Side-chain changes in a nanobody against nicotinamide-nucleotide adenylyltransferase

The site on Methanococcus maripaludis nicotinamide-nucleotide adenylyltransferase poses a problem of mixed chemistry. Leucines sit beside glutamates on a helical surface, and the neighbouring loops carry asparagines and an aspartate. A binder has to cover the nonpolar groups while leaving the polar ones with partners or access to water.

Target sequence: MRAFLIGRWQPFHKGHLEIIKKISKEVDEIIIGIGSCQKSHTLTDPFTAGERMMMITKTLENYDINYYAIPINDIDYNAVWVSCVESLTPPFTTIYTGNSLVRELFSEKNYNVKKPELYNRTDYSGTKIRKKMLDGSNWEHLVPEEVVKVIEEIDGINRIRRLSEKDYDEE

Starting nanobody (VHH) sequence: QLQLVESGGGLVQAGGSMRLSCAASRNIGTALVGWHRQAPGKQRELVAKILFTRTGYADSVKGRFTISRDNTKNTVYLQMNSLKVEDTAVYYCAAQGFPQESWYWGQGTQVTVSS

Predicted structure:
Amino acid sequence: MRAFLIGRWQPFHKGHLEIIKKISKEVDEIIIGIGSCQKSHTLTDPFTAGERMMMITKTLENYDINYYAIPINDIDYNAVWVSCVESLTPPFTTIYTGNSLVRELFSEKNYNVKKPELYNRTDYSGTKIRKKMLDGSNWEHLVPEEVVKVIEEIDGINRIRRLSEKDYDEE
Amino acid sequence: QLQLVESGGGLVQAGGSMRLSCAASRNIGTALVGWHRQAPGKQRELVAKILFTRTGYADSVKGRFTISRDNTKNTVYLQMNSLKVEDTAVYYCAAQGFPQESWYWGQGTQVTVSS
């Protein structure tokens, strides 16, 4: 059985890893969609799809999990978005998502839609982690070690801070 | 990038009617749009939603509230009939335009139902 899971992974964090580990016990293979793959270098989407893929793949090297990592573009018409996903992915019949719009779109196409166990979203939030990166608070304990290494390699903290300076200087 | 502005709230007698409007800064005709409400001391709850032509309602408002959309005005409405004191809350418009977007929220509009 093969399941689909999509997120922005901005960045990939420990909450994401726990979700993937739990799903891997229920299915044979996981399709990890890297959503909004065309976005990067903004405060809300600082990392490229390739950088996010590197975060995921280097982390998952430490686990016995069969997966595909596939970039998924945004498109401007939701009625056909599921077909676009299908064109990029191996066949699947199950999707794990907590996203309301994604759930609605796949449900009307007769997919088996499941909610992942996202019961602790207080600390593990991409938004909170990116805010900590910006303001200098400790963030490294919220992500896998391999993600810290990727962010160091790409000078990601300085990228985020430079993006913030541009925003603050516009009046 | 998406801004949502609610209007139409205010004071109304129980049994009365009121229509809320949610104006969007861009086309939301294909977005999932919802009206949520938060009464004092309670958690925010979904009241009504619309995606394309499909609508959904909370049990507490079925048959009394109607969500609709006017794409020529980029506006979503909540028609509230047979209002009860229990409907008193701040009402929020929220939308998801693309599958990977977070919810965009309006500022809220107060609805007060007096007995």

All structures and binding effects here are computed predictions, and none is measured. Numbering runs sequentially along each chain and follows no antibody scheme.

In the starting model, all three binding loops meet the target: CDR1 through binder T30 and L32, CDR2 through K49, L51, F52 and R54, and CDR3 through Q96 to Q100 and W103. Each mutant is built on the running best, initially the starting design, and compared with it.

1. As for T30V, the binder ends up binding worse in the prediction. Binder T30 in CDR1 uses its backbone to hydrogen-bond to target N78. Valine keeps the branched shape but replaces a hydroxyl with a methyl, so polarity may matter beside this loop. The mutant has no reliable pose to confirm that, and the change is dropped.

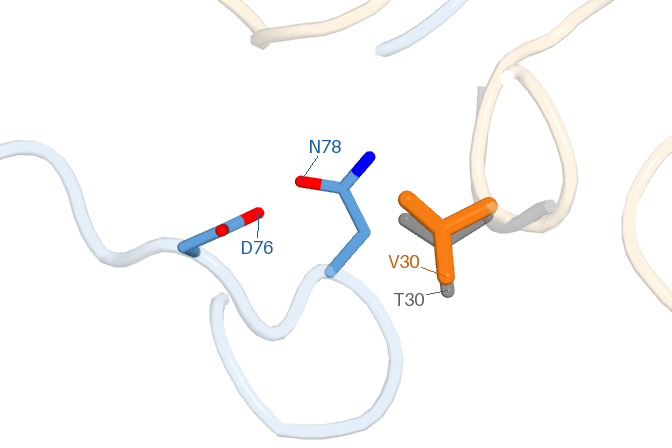
T30V beside target D76 and N78, with the old side chain gray, the new one orange and target residues blue. Here and below, any dashes link polar atoms that lie close in one sampled model; the description keeps to bonds found in a majority of the models.

2. The R54F variant is predicted to leave this binder less able to bind the target. Binder R54 in CDR2 forms salt bridges with target E104 and E108. A phenyl ring offers these carboxylates neither charge nor a hydrogen-bond donor, a plausible cost, although its placement is uncertain. Arginine stays.

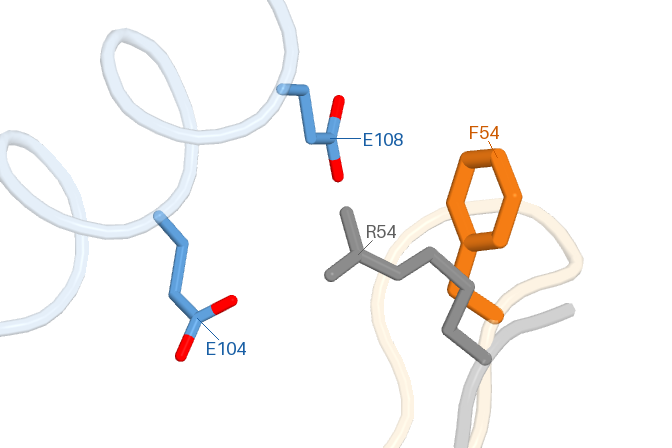
R54F with target E104 and E108.

3. Mutant Q96T has diminished predicted binding to the target. Binder Q96 in CDR3 rests against target L101 and hydrogen-bonds to its backbone. No dependable geometry emerges for threonine, which is shorter and branched and may be unable to span that distance. Glutamine is retained.

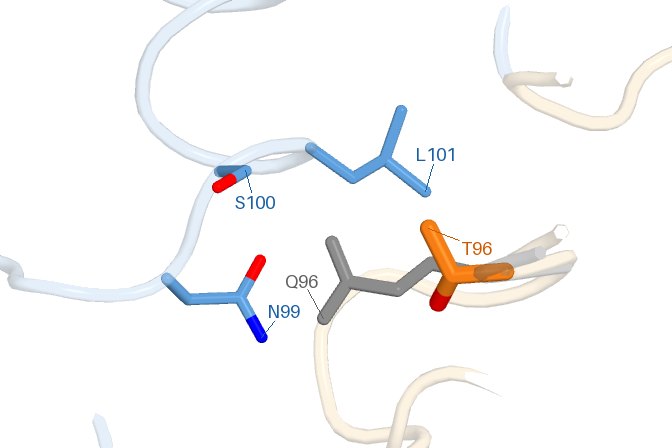
Q96T near target N99, S100 and L101.

4. The binder bearing F98P underperforms the running best in the calculation. Binder F98 in CDR3 lies against target I75 and D76. Proline both removes the aromatic ring and constrains the backbone, and without a credible model of the complex these effects cannot be separated. The change is set aside.

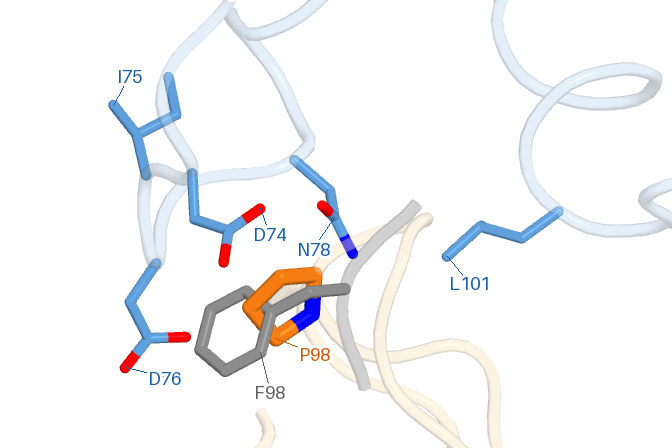
F98P among target D74, I75, D76, N78 and L101.

5. The Q96D variant is expected to bind less strongly. The glutamine amide that bonds to the backbone of target L101 gives way to a shorter, charged group that cannot donate a hydrogen bond. Burying a carboxylate beside leucine is probably costly, though the pose is unresolved. Binder Q96 remains.

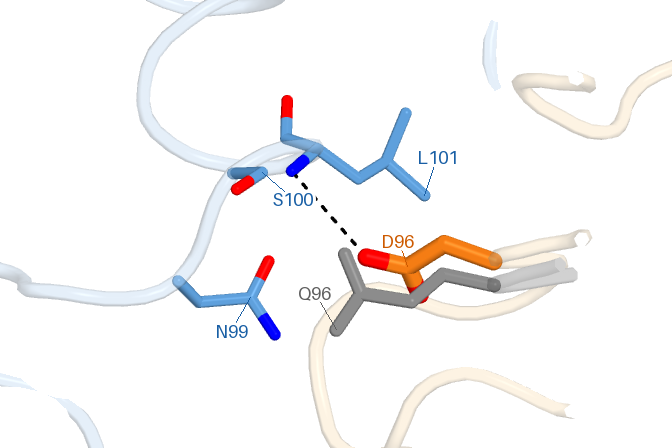
Q96D alongside target N99, S100 and L101.

6. As for L32E, the binder ends up with poorer modelled binding. Binder L32 in CDR1 covers target S100 and L101. Glutamate cannot be placed with confidence, but it would bring charge to a largely nonpolar contact, close to acidic target E104. Leucine is kept.

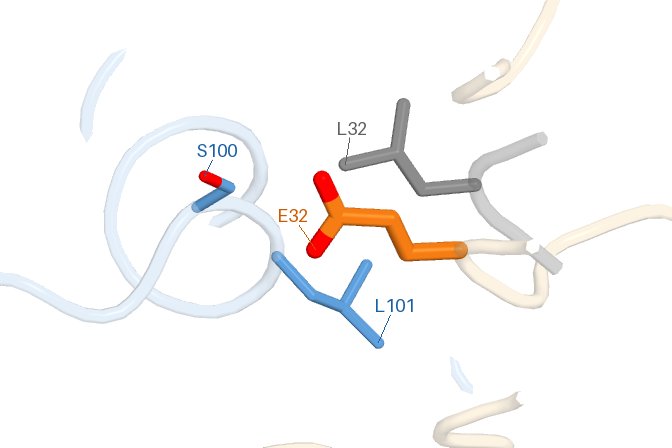
L32E next to target S100 and L101.

7. The F52H variant is computed to leave the binder less able to bind. Binder F52 in CDR2 spans target loop residues N78 and A79 and helical L105. Histidine is smaller and more polar, so it may cover this patch less well; the model gives no firm arrangement. The starting design is still the running best.

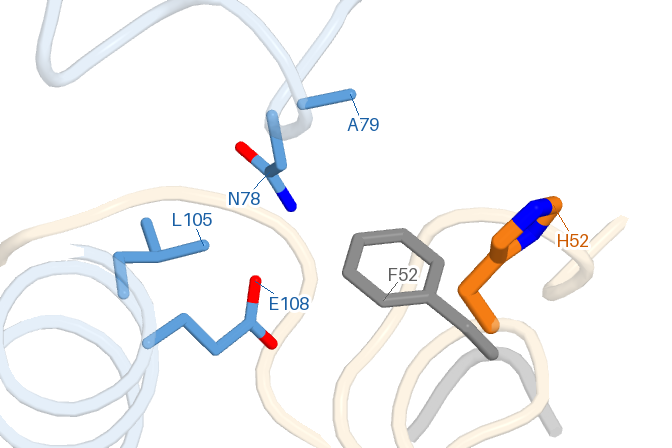
F52H with target N78, A79, L105 and E108.

8. Mutant T30N shows greatly enhanced predicted binding. Binder N30 keeps the hydrogen bond from its own backbone to target N78, adds one to the backbone of N78, and settles against target Y77 and N78. An amide can both donate and accept hydrogen bonds, and it appears to reach this loop in a way that threonine and valine cannot. T30N becomes the running best.

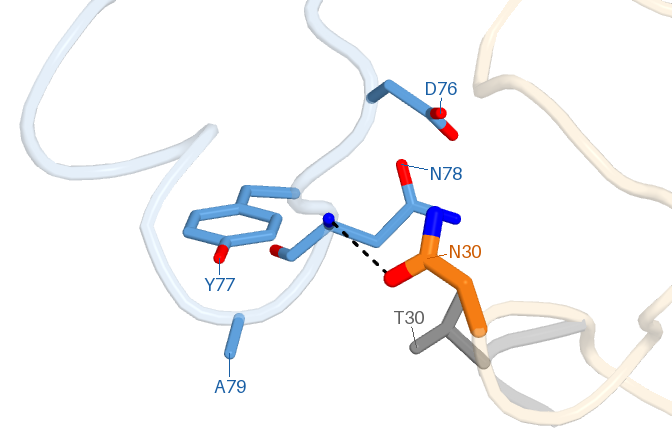
T30N beside target D76, Y77, N78 and A79.

9. The binder bearing L32V falls far below the running best in predicted binding. In the T30N background, binder L32 touches target S100, L101 and E104, whereas the valine mutant yields no trustworthy pose. Valine is nonpolar too, but a carbon shorter, which suggests that this position needs reach and shape as well as hydrophobicity. Leucine stays.

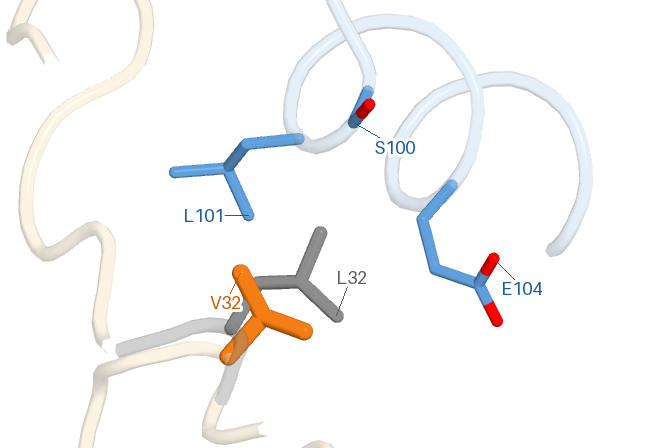
L32V near target S100, L101 and E104.

10. The Q100L variant is predicted to bind more strongly. Binder Q100 in CDR3 sits against target I6, G7, R8 and G35, mostly strand residues. Leucine keeps these neighbours and adds target V102. The backbone hydrogen bond to target N99 also moves from binder P99 to L100. A nonpolar side chain is probably easier to bury here than an amide with no partner. The running best is now T30N+Q100L.

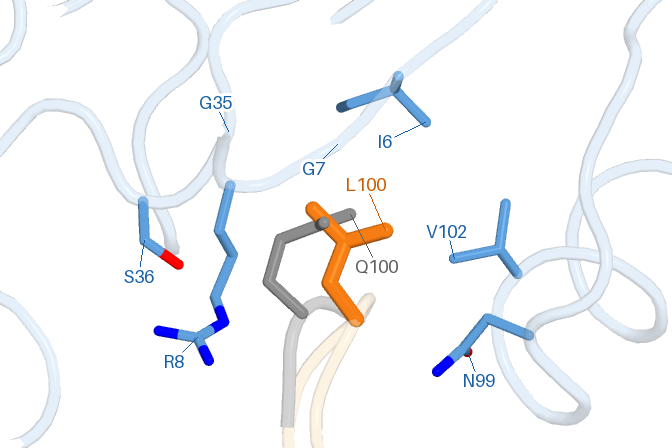
Q100L among target I6, G7, R8, G35, S36, N99 and V102.

11. As for Q96M, the binder ends up binding about as well as before in the model. Methionine gives up the hydrogen bond to the backbone of target L101 but lies along S100 and L101, and binder P99 also comes into contact with that leucine. The added packing may offset the lost bond. The change is not carried forward.

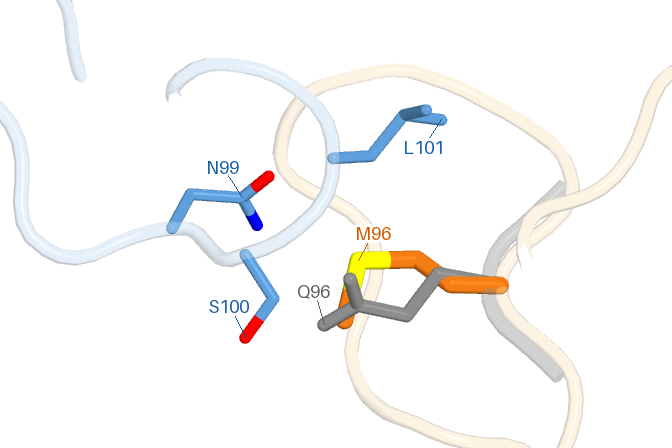
Q96M with target N99, S100 and L101.

12. The G97Y variant is expected to leave the binder about as able to bind the target. Tyrosine keeps this CDR3 position's backbone hydrogen bond to target N78, and both touches and hydrogen-bonds to target D76. Binder P99 also meets target L101. The contacts do not explain why these additions bring no gain, and glycine stays.

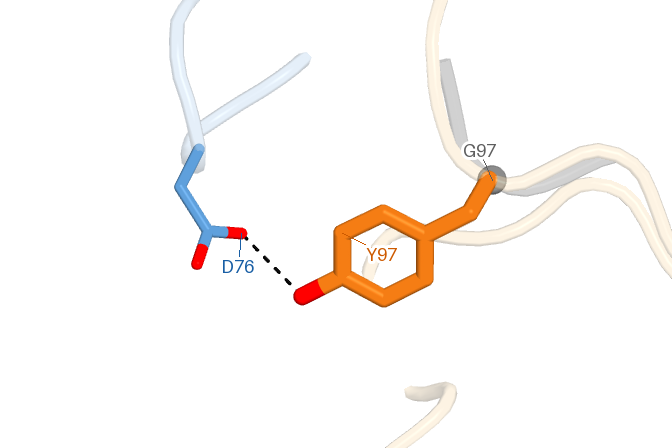
G97Y beside target D76.

13. Mutant G97P has its computed binding roughly preserved. The backbone hydrogen bond to target N78 survives, while binder P99 gains contact with target L101 and binder F98 loses contact with target D74. Glycine, tyrosine and proline fare alike, suggesting that position 97 contributes mainly through its backbone. The running best is unchanged.

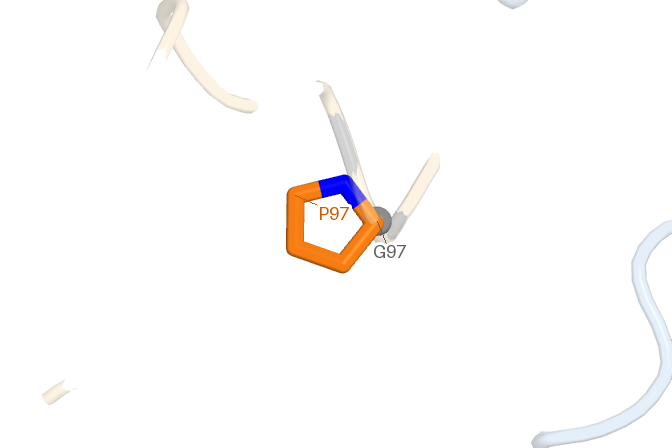
G97P, with no target residue near enough to be drawn.

14. The binder bearing F52E is predicted to underperform the running best. Where phenylalanine covers target N78, A79 and L105, glutamate only grazes A79. Binder N30 also loses its contact with target Y77 and its bond to the backbone of target N78. The ring may therefore help seat CDR1 as well as supply nonpolar surface, and it is retained.

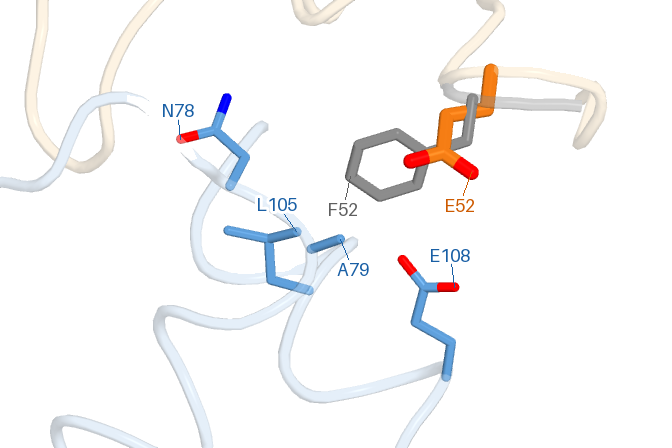
F52E near target N78, A79, L105 and E108.

15. The L100G variant probably binds less strongly, according to the model. Binder L100 contacts target I6, G7, R8, G35 and V102 and bonds through its backbone to N99. Glycine loses these interactions and merely brushes target S36, K39 and D74. A new contact between binder P99 and target L101 apparently cannot make up for the uncovered surface. Leucine is kept.

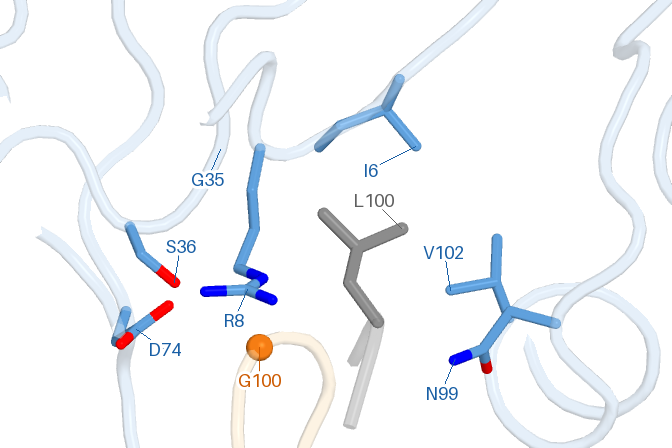
L100G among target I6, R8, G35, S36, D74, N99 and V102.

16. As for R54N, predicted binding ends up about where it was. In the running best, binder R54 only skims target E108, in contrast to its salt bridges in the starting model. Asparagine hydrogen-bonds to E108, while binder L51 gains contact with target L105 and binder F52 with target E108. A neutral polar group seems sufficient in this background, but it offers no clear advantage and arginine stays.

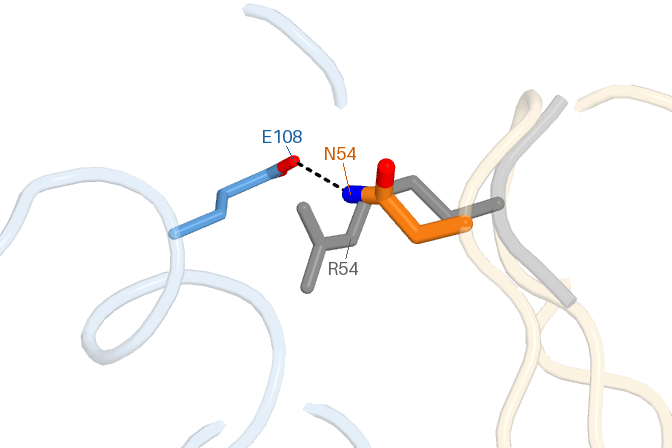
R54N next to target E108.

17. The F98K variant is predicted to leave the binder better able to bind the target. Binder F98 rests on target D74, I75 and D76, whereas lysine makes only glancing contact with target D76, N78 and L101. Binder L100 also loses touch with target V102, so the contacts do not account for the gain. Longer-range attraction to the acidic loop is one possibility, though no salt bridge appears. F98K joins the running best.

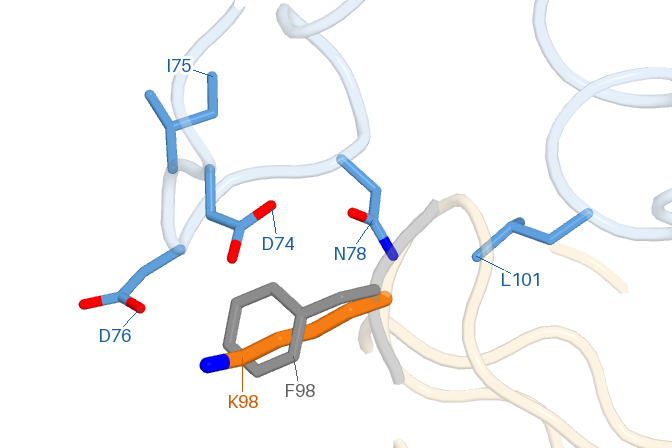
F98K with target D74, I75, D76, N78 and L101.

18. Mutant Q96W shows diminished binding in the prediction. Tryptophan spreads over target N99, S100 and L101 but lacks glutamine's bond to the L101 backbone. The backbone hydrogen bond to target N99 shifts from binder E101 to P99, and binder W103 loses contact with target S100. Since methionine is tolerated without the L101 bond, the rigid bulk of the indole is the likelier problem. The change is dropped.

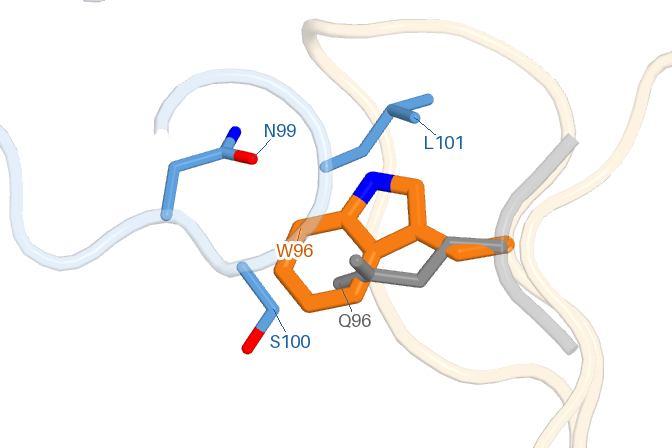
Q96W alongside target N99, S100 and L101.

The best design overall is T30N+Q100L+F98K. Its predicted binding is far better than that of the starting design, and its interface is modelled with moderate confidence.

Final sequence: QLQLVESGGGLVQAGGSMRLSCAASRNIGNALVGWHRQAPGKQRELVAKILFTRTGYADSVKGRFTISRDNTKNTVYLQMNSLKVEDTAVYYCAAQGKPLESWYWGQGTQVTVSS

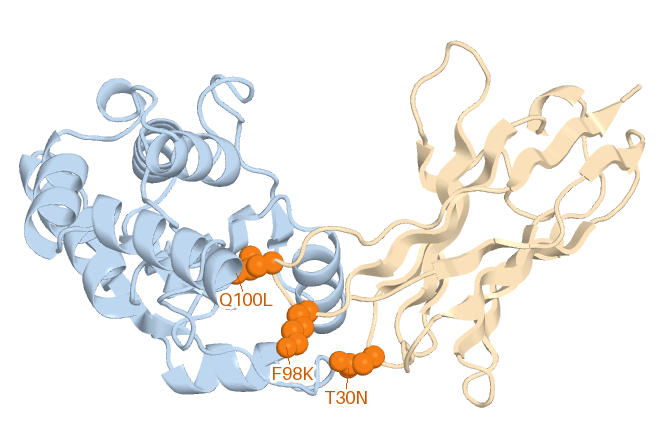
The whole final complex, with the target pale blue, the binder pale orange and the side chains of T30N+Q100L+F98K as orange spheres.

The predictions favor a binder that meets the target's polar loop with hydrogen bonds. Asparagine at binder position 30 gives the largest gain, and in the final model it bonds to the backbones of target D76 and N78. Binder position 97 engages N78 through its own backbone and tolerates very different side chains. At binder position 98, lysine is preferred to phenylalanine, for reasons that remain uncertain.

Elsewhere they favor nonpolar side chains of the right reach: binder L32 and L51 over target L101, binder F52 across target A79 and L105, and binder L100 against target I6, G7 and R8. Binder position 96 suits a long, unbranched side chain such as glutamine or methionine. Target E104 and E108 pair with binder K49 and R54, although asparagine also serves at 54. Binder P99 and W103 cover target W81 and S100 respectively, but like K49 and L51 they are never varied.

The predictions disfavor valine at binder position 30, valine or glutamate at 32, histidine or glutamate at 52, phenylalanine at 54, short or very bulky residues at 96, proline at 98 and glycine at 100. Added contact alone is a poor guide to predicted binding here, and matching length and polarity to each patch appears to matter more.